# Substitutions in a nanobody against a phosphoenolpyruvate carboxykinase domain protein

The target is a phosphoenolpyruvate carboxykinase C-terminal P-loop domain-containing protein, possibly just one domain of it.

Target sequence: MTKKRPEGKVINWKGEVWDPSMGDDKTPLAHPNSRFTVSVDQCPAKDPAWDDPNGVPISAIIFGGRRETTVPLVFQTKDWNHGVLVGATVASEKTAAAEGADVGQLRFDPFAMLPFAGYNMGDYFNHWLSMPDRVKDSSKLPKIFHVNWFRKDTEGKFMWPGFGENSRVLKWIVDRLEHPEDKNLYESTPIGFVPKPESLDLSGIENEVKGGVMEKLLKVDNESYLSEVGKARGYFERFGERFPAKLTKELDDLEYRLRRNEGI

Starting nanobody, numbered sequentially like the target: QVQLQESGGGLVQAGGSLRLSCAASGSDSIFHAMDWDRQAPGKQRELVATIYDDGKTEYADSVKGRFTISRDNAKNTVYLQMNSLKPEDTAVYYCNAVERLRPSKWIDYWGQGTQVTVSS

Predicted complex (target, then binder):
Amino acid sequence: MTKKRPEGKVINWKGEVWDPSMGDDKTPLAHPNSRFTVSVDQCPAKDPAWDDPNGVPISAIIFGGRRETTVPLVFQTKDWNHGVLVGATVASEKTAAAEGADVGQLRFDPFAMLPFAGYNMGDYFNHWLSMPDRVKDSSKLPKIFHVNWFRKDTEGKFMWPGFGENSRVLKWIVDRLEHPEDKNLYESTPIGFVPKPESLDLSGIENEVKGGVMEKLLKVDNESYLSEVGKARGYFERFGERFPAKLTKELDDLEYRLRRNEGI
Amino acid sequence: QVQLQESGGGLVQAGGSLRLSCAASGSDSIFHAMDWDRQAPGKQRELVATIYDDGKTEYADSVKGRFTISRDNAKNTVYLQMNSLKPEDTAVYYCNAVERLRPSKWIDYWGQGTQVTVSS
């Protein structure tokens, strides 16, 4: 959104004509939640293959939500079906101003698609779960990751610097895709693969992430995650009989992993 | 009452193989998961391998490629095939079975353990 006022006639977000000659420079011309498109040609990093008629391979799917606690900076899911569970449980913490009095409650938004779904989400989940059966080589399915830039310390301050520094997390994701057998890149946890701290390029931000910050950002706390499982299980009840048994199984397996071990 | 009995432990030279068995009695239910843990002297118990009720398996990184967990549902028995054994595999190996009574209510059953000793 630009704040610069147009020099000629425009139609505002209410469908009304606005003209600079009217002398009104205070009325917003765009809705605060406006969505619009631009030509891909405006992107200076556009890959020349973007419109290849044979398509462009998708190597990774990245989910994310705004989580102040519990959810690590980044993790890779264990396999496709676990990845679908992670997509189905995407959630952000509600804010008091936006969601009422219960600060810290979760707003689930499966696959970030809930406002756009035109049918029962259980069928949507089953569609995702069907992908291994629709491909000749399931090893070519995208790897699924989750990111969380929004962890806060006990004083309410963000623990991760964010913005351009998020590219360091994206670099780790690329490293995982290119070197899947390199055990120096990750630790196995009940929720999947998290970075070893030394596998993240932290050059230039050592002062922002010192004092045990990276250990906290990457730690998997099993008790906290068992609470997450409980919330997800309660949320899934709303989808009724169409809810896939495969996702219930993935959630049960996750609960088991969290109970058994902190290191597998 | 569920009871687990391990067998197959013993003394073996490095590079050798052993096959552990764990027979479950006292339940007709299929457990959600069965696994093998191990504990070396002076160390914490660690999970070695898991087999789920749908046949999916998971392994600790230290044993992946060398150990194989399998199950015979007709005998209600889980196995651990241990190949290319190393002295650091020396431990007491415990069988575990897990029953899910309801969401968030899990019961573990443990065997008594079987000693595996790998000589150099």

All structures and outcomes here come from computer prediction, and none from an assay.

## CDR3 and CDR1 along the target helix

The first variant has glycine in place of Ser104, in the binder's CDR3, and the predicted result is a gain in binding over the starting design. Serine uses its backbone to hydrogen-bond to the target's Glu255, and glycine keeps that bond. Glycine may let the loop turn more comfortably, but the contacts do not explain the gain. This variant becomes the incumbent, the best design so far, on which the next substitution is made.

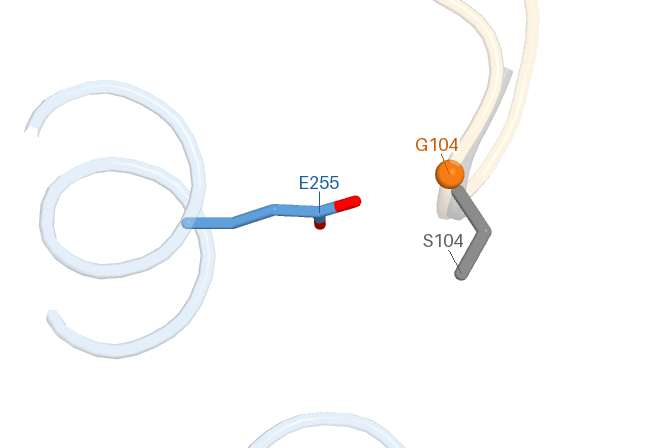
Glycine in place of Ser104 near Glu255, with the old side chain gray, the new one orange and target residues blue. In every panel, a dashed line is a polar contact in that particular model; the description keeps to bonds found in a majority of the models.

If the binder takes on tyrosine in place of His32, in CDR1, its engagement with the target is predicted to improve. Histidine rests against the target's Asp252 and Tyr256 and hydrogen-bonds to Asp253. Tyrosine keeps these contacts and adds hydrogen bonds to the backbone of both aspartates, so its longer reach probably anchors CDR1 more firmly. Elsewhere, the binder's Leu47 meets the target's Arg260, while its Trp106 loses a hydrogen bond to Glu255. Tyr32 joins Gly104 in the incumbent.

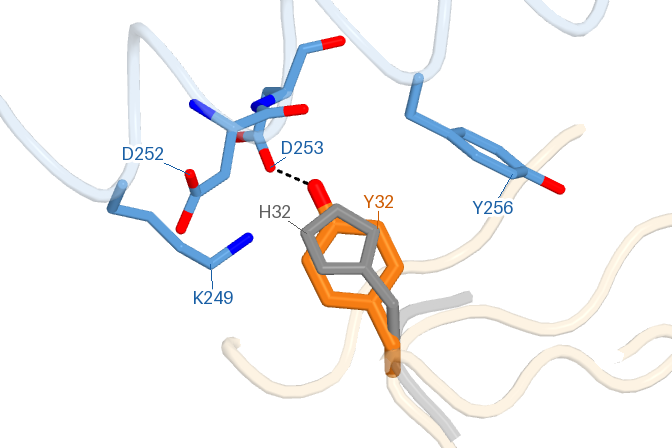
Tyrosine in place of His32, with the target's Lys249, Asp252, Asp253 and Tyr256.

## The CDR2 contacts

For phenylalanine in place of Tyr52, in CDR2, the model indicates impaired binding relative to the incumbent. Tyrosine lies against the target's Asp253 and Tyr256, whereas phenylalanine touches only Tyr256. The binder's Trp106 regains its hydrogen bond, but its Asp54 loses a salt bridge to the target's Lys249. The missing hydroxyl may help seat the ring beside the charged Asp253. Tyr52 stays.

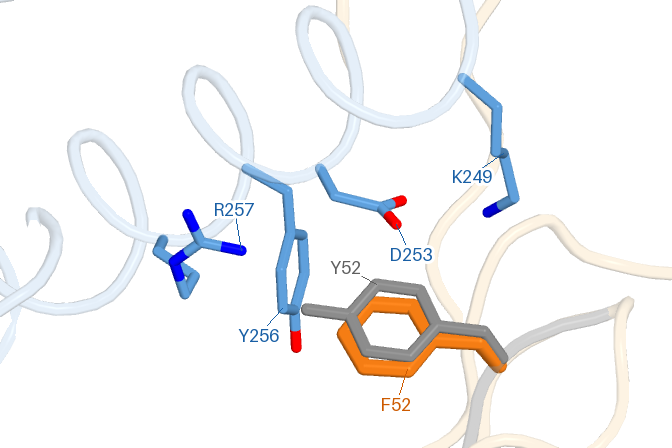
Phenylalanine in place of Tyr52, with the target's Lys249, Asp253, Tyr256 and Arg257.

On this prediction, threonine in place of Tyr52 would make binding much weaker. The short side chain leaves the target's Asp253 and only grazes Tyr256. The binder's Thr50 gains a hydrogen bond to Tyr256, but its Glu58 loses salt bridges to the target's Lys78 and Arg257. Taken with the phenylalanine variant, this suggests that the ring supplies most of what position 52 needs, and that a hydroxyl helps only with the ring's reach. The incumbent is unchanged.

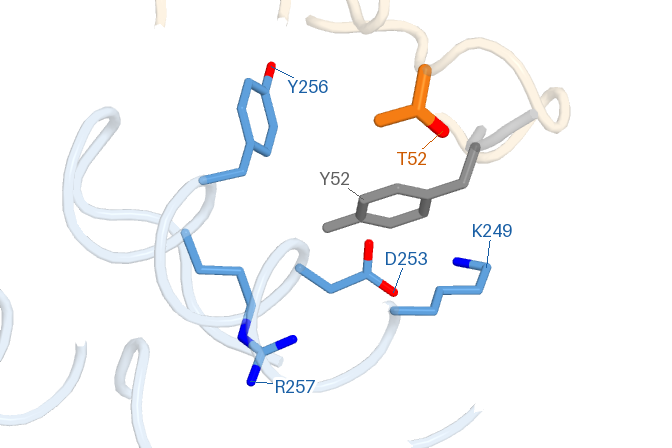
Threonine in place of Tyr52, with the target's Lys249, Asp253, Tyr256 and Arg257.

Carrying lysine in place of Asp53, also in CDR2, the modelled complex appears far less stable than the incumbent. Aspartate forms a salt bridge with the target's Lys249. Lysine brings a like charge to that site and finds no lasting partner, and the binder's Lys56 also loses its salt bridge to the target's Glu250. Removing one ion pair seems to unsettle its neighbours, and the substitution is dropped.

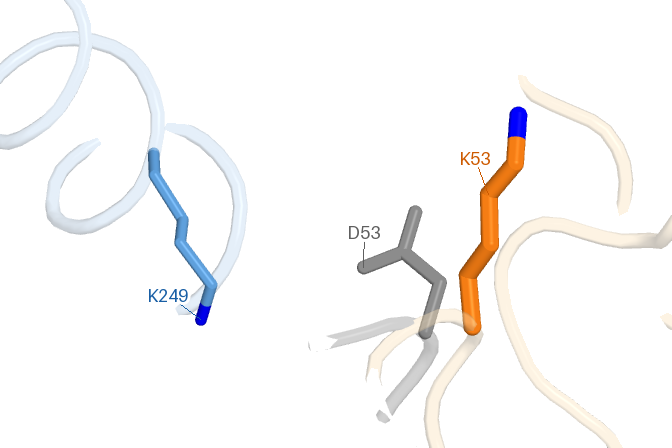
Lysine in place of Asp53, with the target's Lys249.

## Side chains across CDR3 and CDR2

With glutamate in place of Pro103, in CDR3, the computed result is parity with the incumbent. Proline sits against the target's Arg233. Glutamate keeps that contact and adds a salt bridge, while the binder's Asp54 ceases to rest against the target's Lys249. An exposed ion pair competes with water, and proline's rigidity has its own value, so gains and costs may cancel. Pro103 is retained.

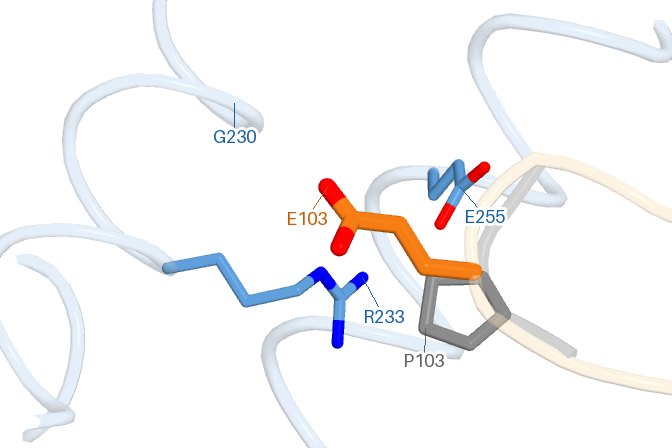
Glutamate in place of Pro103, with the target's Gly230, Arg233 and Glu255.

Should the binder take on lysine in place of Trp106, in CDR3, its predicted engagement with the target is severely impaired. The tryptophan ring spreads across the target's Glu255, Tyr256 and Arg259. The lysine variant cannot be placed reliably on the target, so its contacts are unknown. A thin, flexible chain probably cannot replace the ring's broad surface, and its charge may sit poorly near Arg259. Trp106 remains in the incumbent.

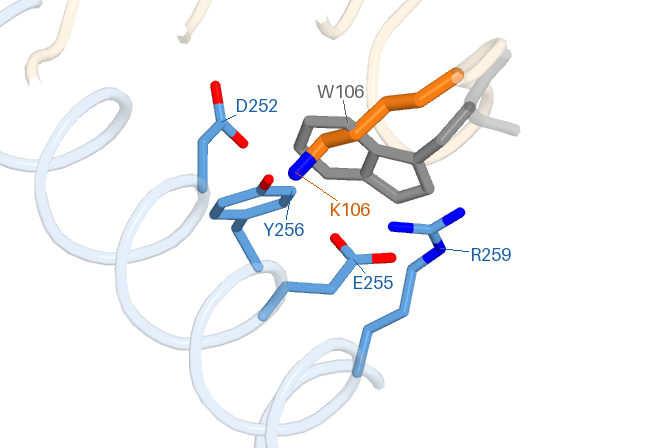
Lysine in place of Trp106, laid onto the earlier design's pose, with the target's Asp252, Glu255, Tyr256 and Arg259.

For asparagine in place of Asp53, the model points to greatly impaired binding. Asparagine is nearly the size of aspartate but uncharged, and it makes no persistent contact with the target. The salt bridge to Lys249 disappears, as again does the one between the binder's Lys56 and the target's Glu250. Repulsion alone therefore seems insufficient to explain the earlier result with lysine here: the negative charge itself appears to matter. Asp53 is kept.

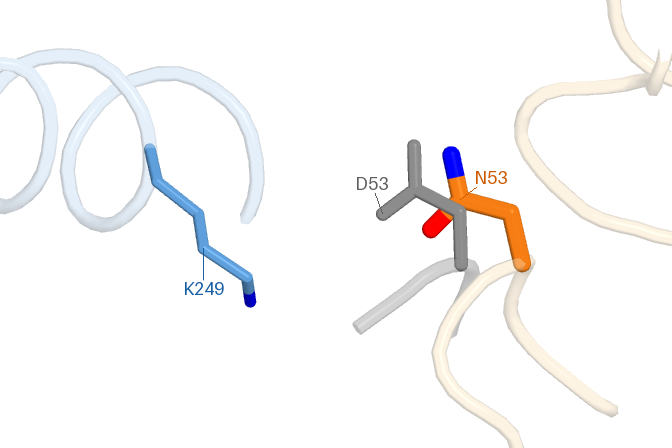
Asparagine in place of Asp53, with the target's Lys249.

Lysine in place of Arg100, in CDR3, would leave predicted binding about the same. Arginine lies against the target's Asp252 and forms a salt bridge with it, but also approaches the like-charged Arg233. Lysine keeps the bridge while giving up both the packing and the unfavourable approach. Either basic side chain apparently serves, and the incumbent keeps Arg100.

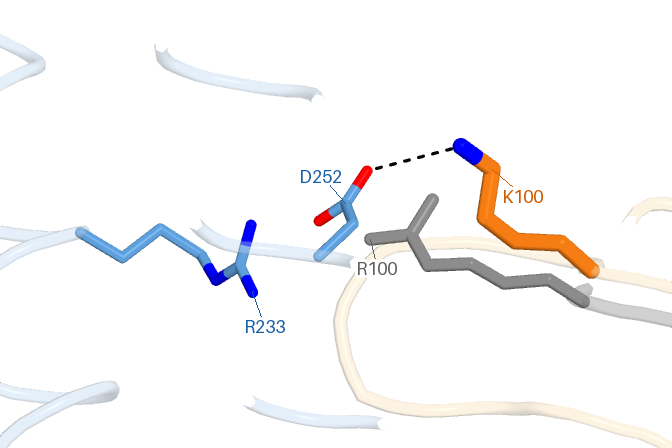
Lysine in place of Arg100, with the target's Arg233 and Asp252.

With methionine in place of Trp106, the computed complex appears much less stable than the incumbent. As with lysine here, no dependable binding arrangement emerges. Methionine is neutral and hydrophobic, so charge cannot account for both losses. The likelier common cause is removal of the flat ring from the target's Glu255, Tyr256 and Arg259. The variant is set aside.

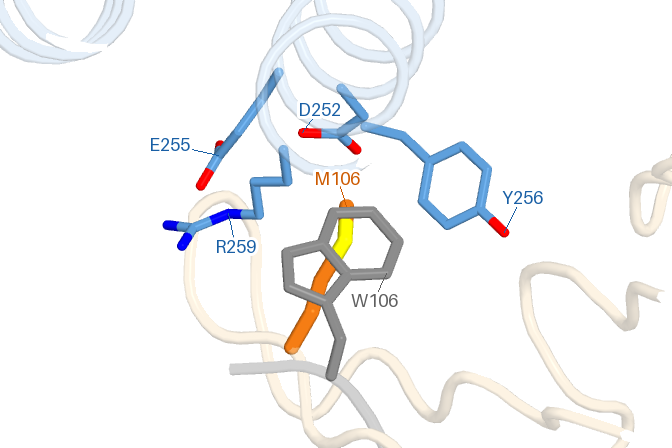
Methionine in place of Trp106, with the target's Asp252, Glu255, Tyr256 and Arg259.

For tryptophan in place of Asp53, the predicted result is a large loss in binding relative to the incumbent. The model cannot settle on how this variant meets the target. Bulk may add to the trouble, but the basic, neutral and aromatic replacements all lack the carboxylate that pairs with the target's Lys249, which is the simplest explanation. Asp53 stays.

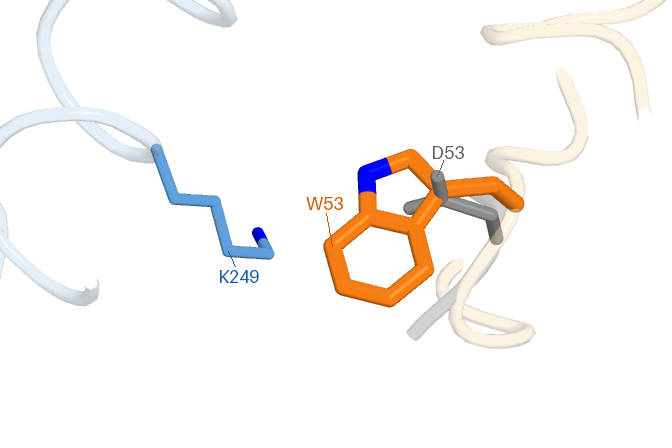
Tryptophan in place of Asp53, with the target's Lys249.

If the binder carries arginine in place of Lys56, in CDR2, its engagement with the target is expected to weaken. Lysine forms salt bridges with the target's Glu250 and Asp253, although it lies near Arg257. Arginine keeps only the bridge to Asp253 and moves close to the like-charged Lys78 and Lys249. The binder's Tyr52 also loses contact with Asp253, and its Glu58 loses the bridge to Lys78. The larger charged group seems to fit this dense network less well, and Lys56 is retained.

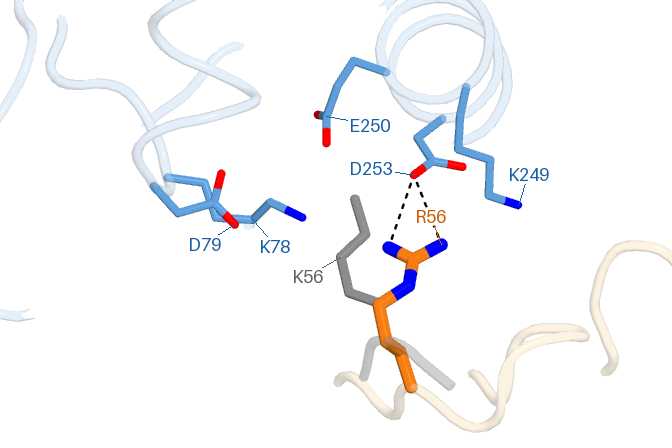
Arginine in place of Lys56, with the target's Lys78, Lys249, Glu250 and Asp253.

## Around the target's Tyr256

For tryptophan in place of Ala33, in CDR1, the model indicates sharply impaired binding. The alanine methyl group sits directly against the target's Tyr256, which the binder's Tyr32, Tyr52 and Trp106 also touch. The variant yields no trustworthy placement, so crowding is an inference, but there is probably no room for another large ring. The incumbent keeps Ala33.

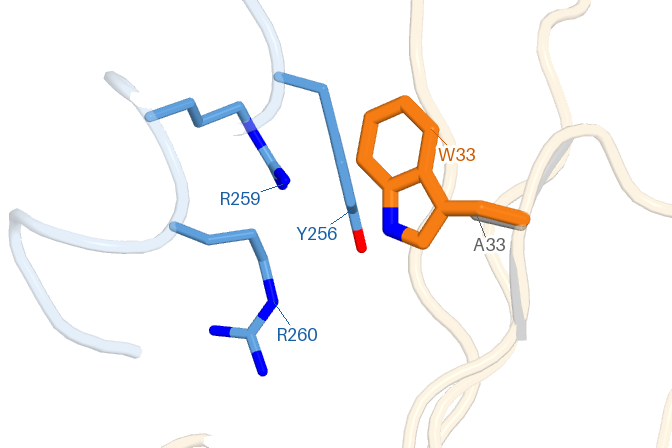
Tryptophan in place of Ala33, laid onto the earlier design's pose, with the target's Tyr256, Arg259 and Arg260.

On this prediction, tyrosine in place of Trp106 would make binding stronger. The incumbent's tryptophan lies against the target's Glu255, Tyr256 and Arg259 without a hydrogen bond. Tyrosine keeps the packing on Tyr256 and Arg259 and exchanges the packing on Glu255 for a hydrogen bond. Unlike lysine and methionine, it preserves an aromatic face, and its hydroxyl plausibly suits the carboxylate. This variant becomes the incumbent.

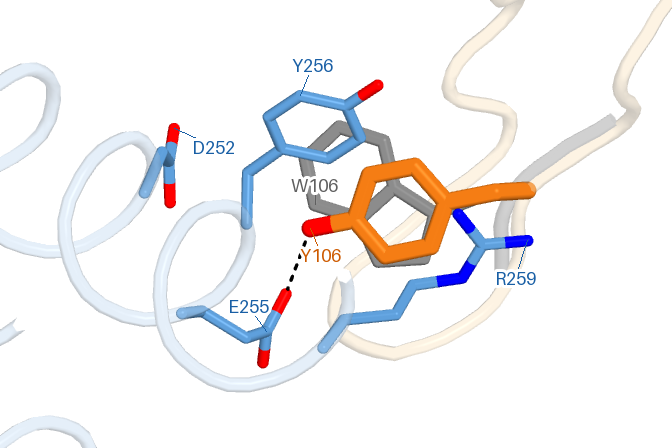
Tyrosine in place of Trp106, with the target's Asp252, Glu255, Tyr256 and Arg259.

## What the target wants from a binder

The best design overall carries Tyr32, Gly104 and Tyr106. It is predicted to bind far better than the starting nanobody, with a confidently modelled interface.

Its sequence: QVQLQESGGGLVQAGGSLRLSCAASGSDSIFYAMDWDRQAPGKQRELVATIYDDGKTEYADSVKGRFTISRDNAKNTVYLQMNSLKPEDTAVYYCNAVERLRPGKYIDYWGQGTQVTVSS

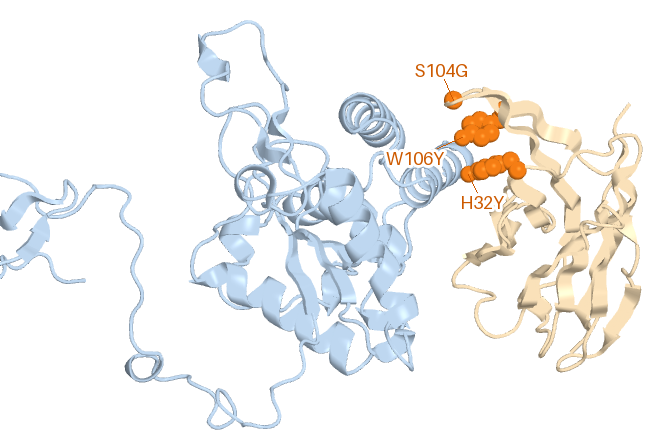
The whole final complex, with the target pale blue, the binder pale orange and the side chains that differ from the start as orange spheres.

The predictions favor a binder that grips the target's helix from Lys249 to Arg260, with Tyr256 at the centre. Around that residue they favor tyrosine at binder positions 32, 52 and 106, where a ring combines packing with a polar tip, and a small residue at 33. Glycine is preferred to serine at 104, where the contact is through the backbone.

The surrounding charges call for matching partners. The predictions favor aspartate at binder position 53 for the target's Lys249, and lysine at 56 for Glu250 and Asp253. Either arginine or lysine at 100 suits Asp252, and either proline or glutamate at 103 suits Arg233. The binder's Asp35 and Asp37 pair with the target's Arg260, Glu58 with Arg257, and Asp108 with Arg259, although no variant tests these positions.

The predictions weigh most heavily against removing the ring at binder position 52 or 106, giving up the negative charge at 53, and adding bulk at 33. Even conservative exchanges, such as phenylalanine at 52 or arginine at 56, are predicted to cost binding within the CDR2 network.